The target is RNase III from Penicillium.

Target sequence: MSYPPGEEIPYTFEDESLRDEALEAASAFSKPEGNKRLALIGDAVLRLILYMHGYVRGWSTEQMSDLQSKIVGTNVNLVLVGFHRGLDRVIRPNPAQNYVQERLMATTMEAIIGAVYLDSGEDIVVTRQFIVDLGLLPDLPE

Starting nanobody, numbered sequentially along the chain: QVQLQESGGGLVQPGGSLRLSCAASGTDSLDWVAGWYRQAPGKERELVASINVFDVTLYAESVEGRFTISRDNVKNTLYLQMNSLKPEDTAMYYCRDFFEGSWGQGTQVTVSS

The two are predicted to dock like this:
Amino acid sequence: MSYPPGEEIPYTFEDESLRDEALEAASAFSKPEGNKRLALIGDAVLRLILYMHGYVRGWSTEQMSDLQSKIVGTNVNLVLVGFHRGLDRVIRPNPAQNYVQERLMATTMEAIIGAVYLDSGEDIVVTRQFIVDLGLLPDLPE
Amino acid sequence: QVQLQESGGGLVQPGGSLRLSCAASGTDSLDWVAGWYRQAPGKERELVASINVFDVTLYAESVEGRFTISRDNVKNTLYLQMNSLKPEDTAMYYCRDFFEGSWGQGTQVTVSS
Repeated sequence: MSYPPGEEIPYTFEDESLRDEALEAASAFSKPEGNKRLALIGDAVLRLILYMHGYVRGWSTEQMSDLQSKIVGTNVNLVLVGFHRGLDRVIRPNPAQNYVQERLMATTMEAIIGAVYLDSGEDIVVTRQFIVDLGLLPDLPE
Repeated sequence: QVQLQESGGGLVQPGGSLRLSCAASGTDSLDWVAGWYRQAPGKERELVASINVFDVTLYAESVEGRFTISRDNVKNTLYLQMNSLKPEDTAMYYCRDFFEGSWGQGTQVTVSS
């Protein structure tokens, strides 16, 4: 699915500064952290949502942990979704580079999840719906 | 040894259909995240379709509604059903296992009168 410019992120921010921070790569000169702090929040929130996904389905702890490793640890799903939605058009990369690497895309996707979580007022239901709208998870009750 | 093997390509008329298959062996597994890419002459390789661990599918806009990705985890096989083919779909089609990062050798699809 291809998205027009301006529709890369299926969420409307109340605080646009969170969106701006989420889209900023770390830079040695001006933005040493970039979006990494938001990405830490997004990583934690995504892990919680994925654990809840397995819990609702009666998965064992081994199944839930394996899913976490495969989804969060490799970031492949986030990278695929990020490029599909055209997020490389809006990410502000490190000035020493003129393209968006897979690692930056993965970090940025986590940062956006973190930003949505904070902007929504720490609302896990809104954040899960955002992750569904991105195309990472199916709707409940799946 | 070949870990991923694509098949099912060929020459077809506009409006026709083809079904691509990708068989995995060895350490490759198509039950996690897998997808199809294509590369037309002089162009970059592009993602056509992917399927994730939750069976959520993702399609390039140019093929959405015409192509369907699926898999059979018992046979360790990934499929791409390609309907309503257009000359613009002419390309080498590649299967990818994202867990190992493996690529297949490709199968040629040519849509021409």

All structures and binding effects described here are computed predictions, not measurements.

## Mutant 1: positions 32 and 58

Trp32→Tyr + Leu58→Asn is inferior to the starting design by the score. In the starting nanobody, Trp32 in CDR1 rests against the target's Lys70, Thr74 and Val76, while Leu58 in CDR2 covers its helical residues Leu80, Val81 and His84. The mutant has no reliably modelled binding mode. A smaller ring at 32 and a polar amide at 58 could each weaken nonpolar packing, but their effects cannot be separated. The starting design remains the parent sequence.

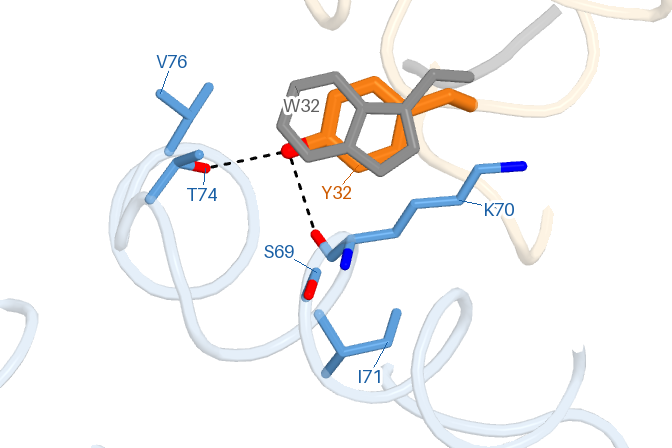
Trp32→Tyr beside target Lys70, Ile71, Thr74 and Val76, with the old side chain in gray, the new one in orange and target residues in blue. Throughout, dashed lines are the polar contacts of just the one model drawn; the text follows the consensus of the predictions, so the two can differ.

## Mutant 2: positions 31 and 98

Computed binding goes up sharply with Asp31→Phe + Phe98→Leu. Position 31 in CDR1 makes no persistent contact with the target as either residue. In CDR3, Leu98 lies against target Val76 and Leu80, as the phenylalanine did, and the neighboring Phe99 gains a contact with target Thr74. Leucine may fit this aliphatic patch more easily than a rigid ring, but the contacts hardly account for so large an effect, and neither replacement can be credited alone. Both are carried forward in the new parent sequence.

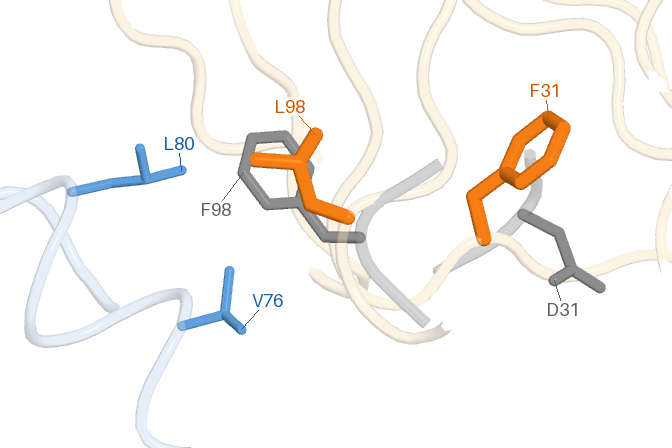
Phe98→Leu and Asp31→Phe, shown with target Val76 and Leu80.

## Mutant 3: positions 32 and 53

Trp32→Tyr + Val53→Phe leaves computed binding essentially unchanged. In the current parent sequence, Trp32 spans target Asp66, Leu67, Lys70 and Ile71, whereas tyrosine retains only Lys70. In CDR2, Val53 touches target Ile71, and the longer phenylalanine reaches Trp59 and Leu67 instead. Binder Asn52 also comes to rest against target Asn77. The new packing may offset what is lost at position 32. Neither replacement is kept.

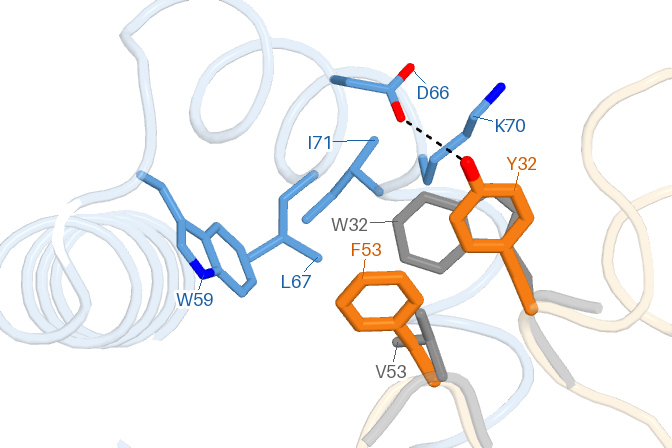
Trp32→Tyr and Val53→Phe with target Trp59, Asp66, Leu67, Lys70 and Ile71.

## Mutant 4: position 32

Trp32→Phe produces a predicted loss. Phenylalanine stays against target Lys70 but gives up the tryptophan's contacts with Asp66, Leu67 and Ile71, and binder Val53 also loses touch with Ile71. Aromatic character alone thus seems insufficient: the broad indole ring probably covers more of this helix face than a single ring can. The parent sequence keeps Trp32.

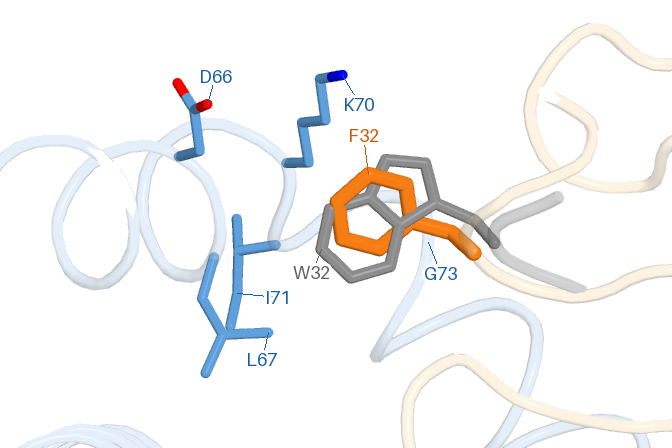
Trp32→Phe beside target Asp66, Leu67, Lys70 and Ile71.

## Mutant 5: position 53

On its own, Val53→Phe is about level with the parent sequence by the score. The ring preserves the valine's contact with target Ile71 and extends to Trp59 and Leu67. These nonpolar partners suit phenylalanine chemically, yet the wider contact brings no predicted benefit. Position 53 appears to have room for a large side chain without needing one, and valine is retained.

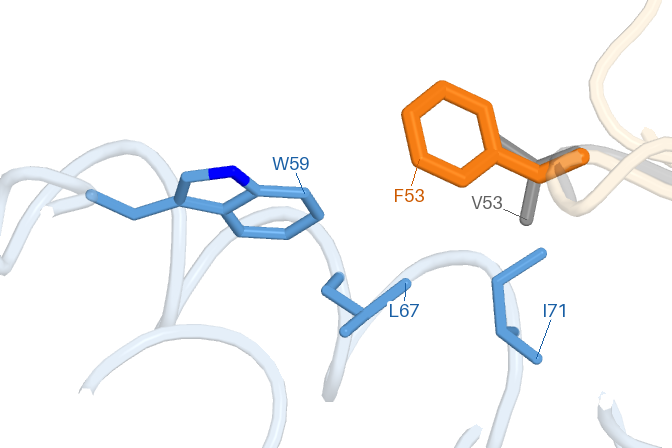
Val53→Phe with target Trp59, Leu67 and Ile71.

## Mutant 6: position 52

With Asn52→Leu, computed binding goes down. Asn52 in CDR2 forms a hydrogen bond to the backbone of Leu136, in a loop near the target's C terminus. Leucine is similar in size, but its side chain cannot form that bond and lies against target Asn77 instead.

The nanobody also shifts on the target. Its Phe31 now meets target Trp59, Gln63 and Asp66, while Trp32 loses target Lys70, Phe54 loses Leu50, and Val56 loses Gly135. The hydrogen bond probably helps hold CDR2 in register, a role that the new packing does not replace. The replacement is discarded.

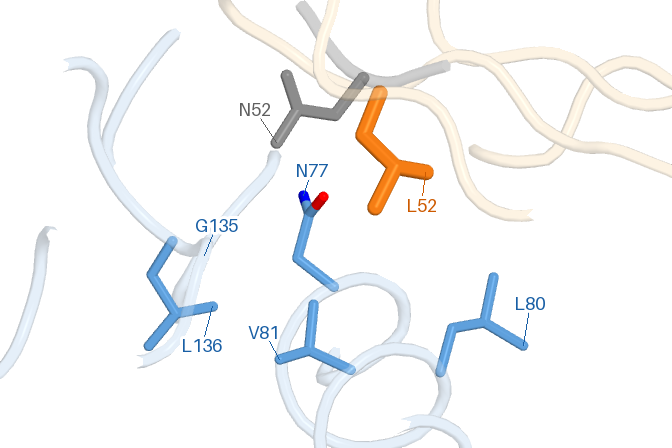
Asn52→Leu near target Asn77, Leu80, Gly135 and Leu136.

## Mutant 7: positions 32 and 98

Trp32→Tyr + Leu98→Asp is inferior to the parent sequence by the score. Tyr32 holds target Lys70 and Ile71 but not Asp66 or Leu67. Where Leu98 covered target Val76 and Leu80, aspartate only grazes Val76, as might be expected of a short, charged side chain facing a hydrophobic patch.

The binder settles in a different position, with Asn52 against target Leu80 and Val56 against Leu80 and His84. Asn52 loses its hydrogen bond to the Leu136 backbone, Val53 leaves target Ile71, and Phe54 leaves target Leu50. Either replacement could contribute, and neither is carried forward.

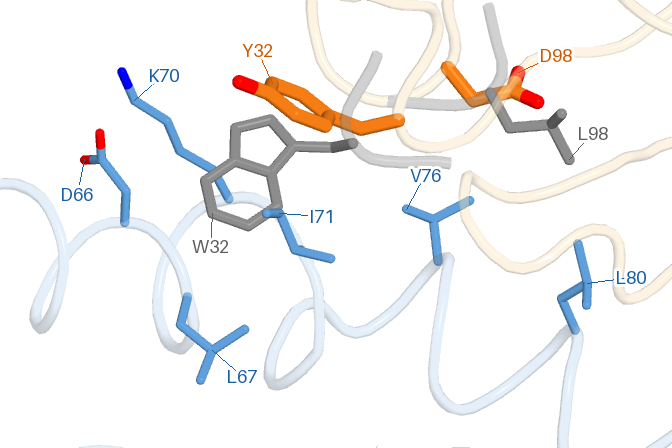
Trp32→Tyr and Leu98→Asp with target Asp66, Leu67, Lys70, Ile71, Val76 and Leu80.

## Mutant 8: positions 58 and 99

A large predicted loss follows Leu58→Glu + Phe99→Leu. In the parent sequence, Leu58 sits on target Leu80, Val81 and His84, and Phe99 in CDR3 lies against Lys70 and Thr74. The mutant cannot be placed on the target with confidence, so its contacts are unknown. Burying a carboxylate against leucine and valine is usually costly, which makes Glu58 a plausible cause, although Leu99 may share responsibility. The parent sequence stands.

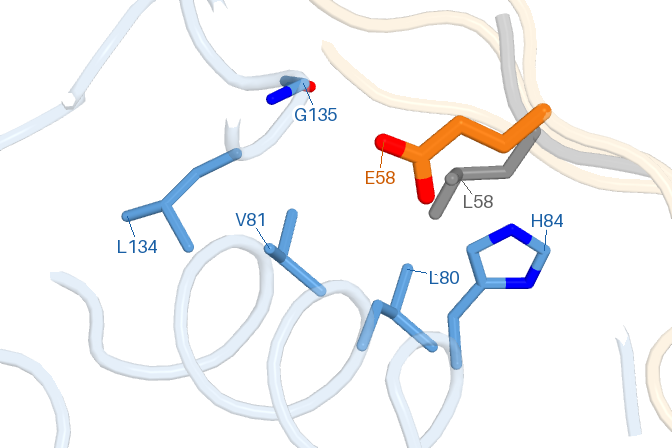
Leu58→Glu, with the mutant laid onto the parent sequence's pose, near target Leu80, Val81 and His84.

## Mutant 9: position 59

Computed binding goes down with Tyr59→His. This CDR2 residue is at the edge of the interface, where tyrosine only brushes target Ser2 and His84, and histidine brushes His84 alone. Farther away, binder Leu98 loses its contact with target Leu80. The slight direct contacts explain little, and the smaller, more polar ring may act indirectly by altering how the nanobody's binding face is supported. Tyr59 is retained.

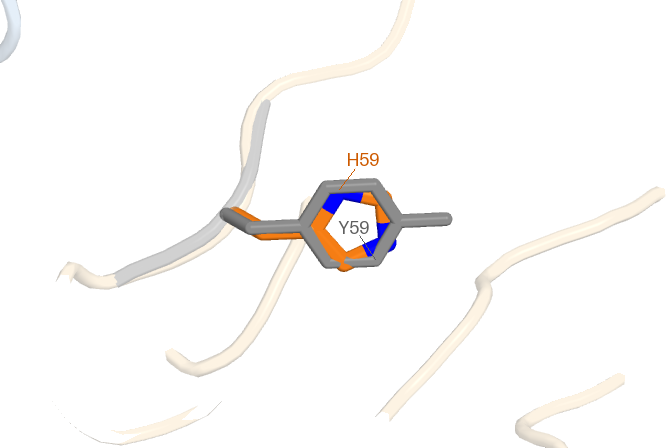
Tyr59→His, with no target residue close enough to be drawn.

## Mutant 10: positions 33 and 98

Val33→Asn + Leu98→Phe is far inferior by the score. In the parent sequence, Val33 in CDR1 contacts target Val76 and Asn77, and Leu98 meets Val76 and Leu80, so both replacements bear on Val76. No dependable model of the mutant complex emerges. Phe98 was compatible with a defined interface in the starting design, which casts some suspicion on the polar Asn33. However, the mutant also reverses part of the favorable pair from mutant 2, so the cause remains open. Both replacements are dropped.

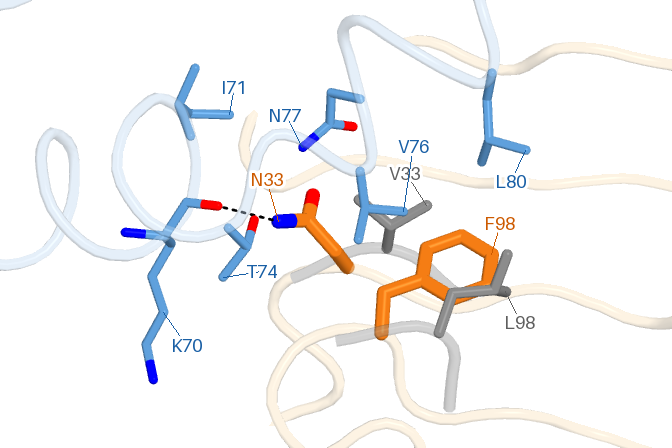
Val33→Asn and Leu98→Phe around target Thr74, Val76, Asn77 and Leu80.

## Mutant 11: positions 58 and 59

Computed binding goes down steeply with Leu58→Arg + Tyr59→Asn. The pair puts a long, charged side chain where leucine covered target Leu80, Val81 and His84, and removes the adjacent ring that skimmed Ser2 and His84. The mutant's placement is too uncertain to assign contacts. The result fits a preference for nonpolar packing at 58, but position 59 is itself sensitive, as mutant 9 shows. The parent sequence is unchanged.

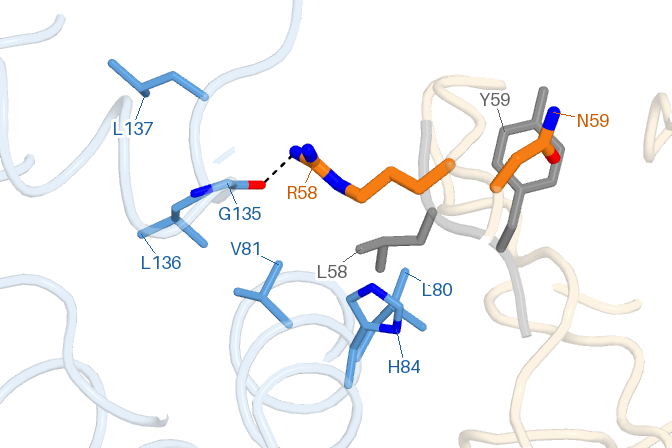
Leu58→Arg and Tyr59→Asn near target Leu80, Val81 and His84.

## Mutant 12: positions 50 and 58

Ser50→Arg + Leu58→Val gives a large predicted loss. The small Ser50 in CDR2 makes only glancing contact with target Leu80, beside the surface that Leu58 covers. Again, no binding mode is predicted with confidence. Arginine may be too bulky for the space next to Leu80, and valine, although hydrophobic, may be too short to reach Val81 and His84. The two possibilities cannot be distinguished, and neither replacement is adopted.

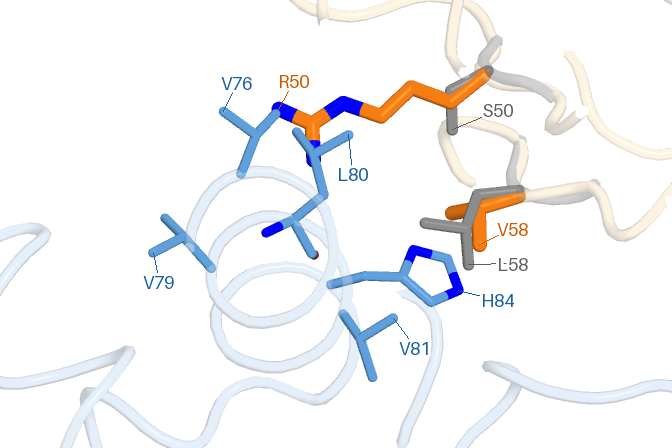
Leu58→Val and Ser50→Arg, with the mutant laid onto the parent sequence's pose, near target Val76, Leu80, Val81 and His84.

## Mutant 13: position 99

Phe99→Val is far superior to the parent sequence by the score. Phenylalanine lay against target Lys70 and Thr74, while valine keeps only Lys70, so added contact does not explain the predicted gain. A compact, branched side chain may relieve crowding or favor a better CDR3 conformation. Because the replacement is made alone, the effect can be assigned to it, and Val99 enters the parent sequence.

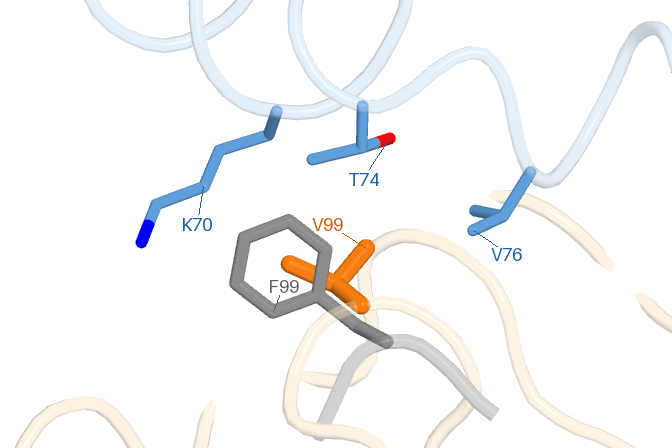
Phe99→Val beside target Lys70, Thr74 and Val76.

## Mutant 14: position 59

Tyr59→Phe makes no appreciable difference to computed binding. Phenylalanine skims target Ser2 and His84 just as tyrosine does. The hydroxyl therefore appears dispensable, and the contrast with histidine suggests that the six-membered aromatic ring is the useful feature. The parent sequence keeps tyrosine.

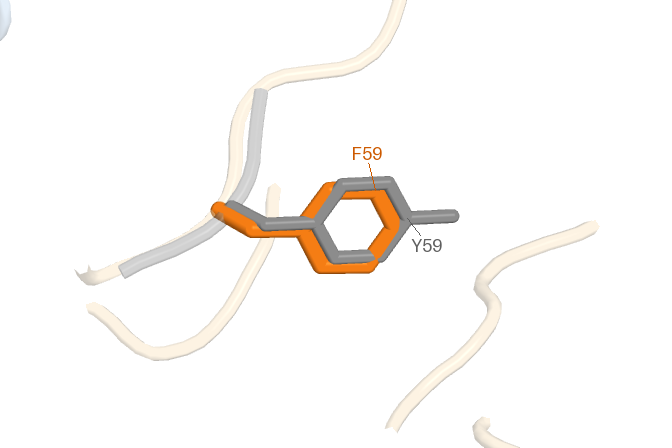
Tyr59→Phe, with no target residue near enough to be shown.

## Mutant 15: positions 52 and 56

Asn52→Arg + Val56→Tyr results in a large predicted loss. In the current parent sequence, Asn52 forms hydrogen bonds to target Asn77 and the Leu136 backbone, and Val56 in CDR2 nestles against the target loop from Gly135 to Pro138. The mutant yields no trustworthy bound structure. Both new side chains are much larger and may crowd this loop, and arginine is unlikely to reproduce asparagine's short-range hydrogen bonding. Their separate effects are unresolved, and both are discarded.

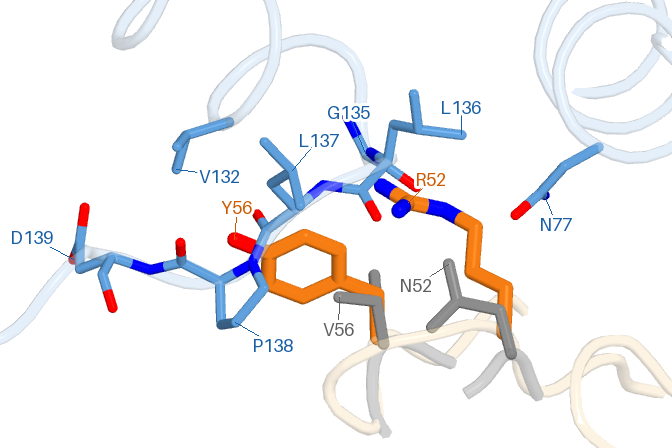
Val56→Tyr and Asn52→Arg near target Asn77, Gly135, Leu136, Leu137 and Pro138.

## The resulting design and the target's preferences

The best design overall is mutant 13, which carries Asp31→Phe + Phe98→Leu + Phe99→Val. It is far superior to the starting design by the score, and its interface is predicted with confidence.

Final sequence: QVQLQESGGGLVQPGGSLRLSCAASGTDSLFWVAGWYRQAPGKERELVASINVFDVTLYAESVEGRFTISRDNVKNTLYLQMNSLKPEDTAMYYCRDLVEGSWGQGTQVTVSS

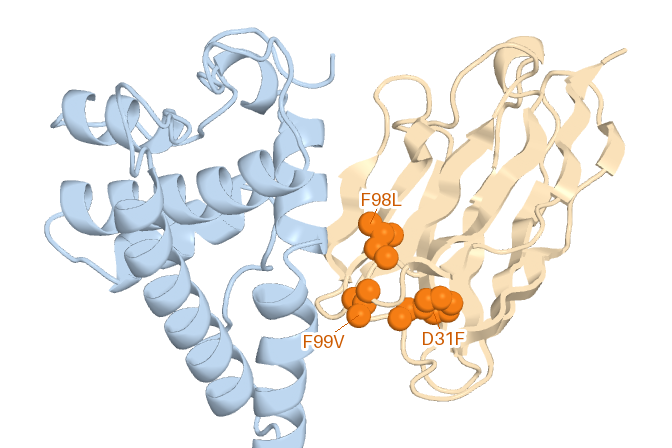
The final complex, with the target in pale blue, the binder in pale orange and side chains that differ from the start as orange spheres.

The predictions favor a mostly hydrophobic binding face with well-placed polar anchors. In CDR1, the broad Trp32 covers target Asp66, Leu67 and Lys70, and Val33 meets Val76 and Asn77. In CDR2, Asn52 supplies hydrogen bonds to target Asn77 and the Leu136 backbone, the compact Val56 fits the Gly135 to Pro138 loop, and Leu58 covers Val81 and His84. Phe54, never varied, lies against target Leu50, His53, Leu67, Leu137 and Pro138.

In CDR3, the favored residues are aliphatic: Leu98 on target Val76 and Leu80, and Val99 against Lys70. That lysine also forms salt bridges with binder Asp28 and Glu100, whose contributions are untested. Position 53 accepts valine or phenylalanine, position 59 accepts tyrosine or phenylalanine, and the role of Phe31 is unresolved.

Single replacements argue against phenylalanine at 32 or 99, leucine at 52 and histidine at 59. Paired replacements suggest, less firmly, avoiding polar or charged side chains at 33, 58 and 98, a shorter one at 58, and bulky ones at 50, 52 and 56.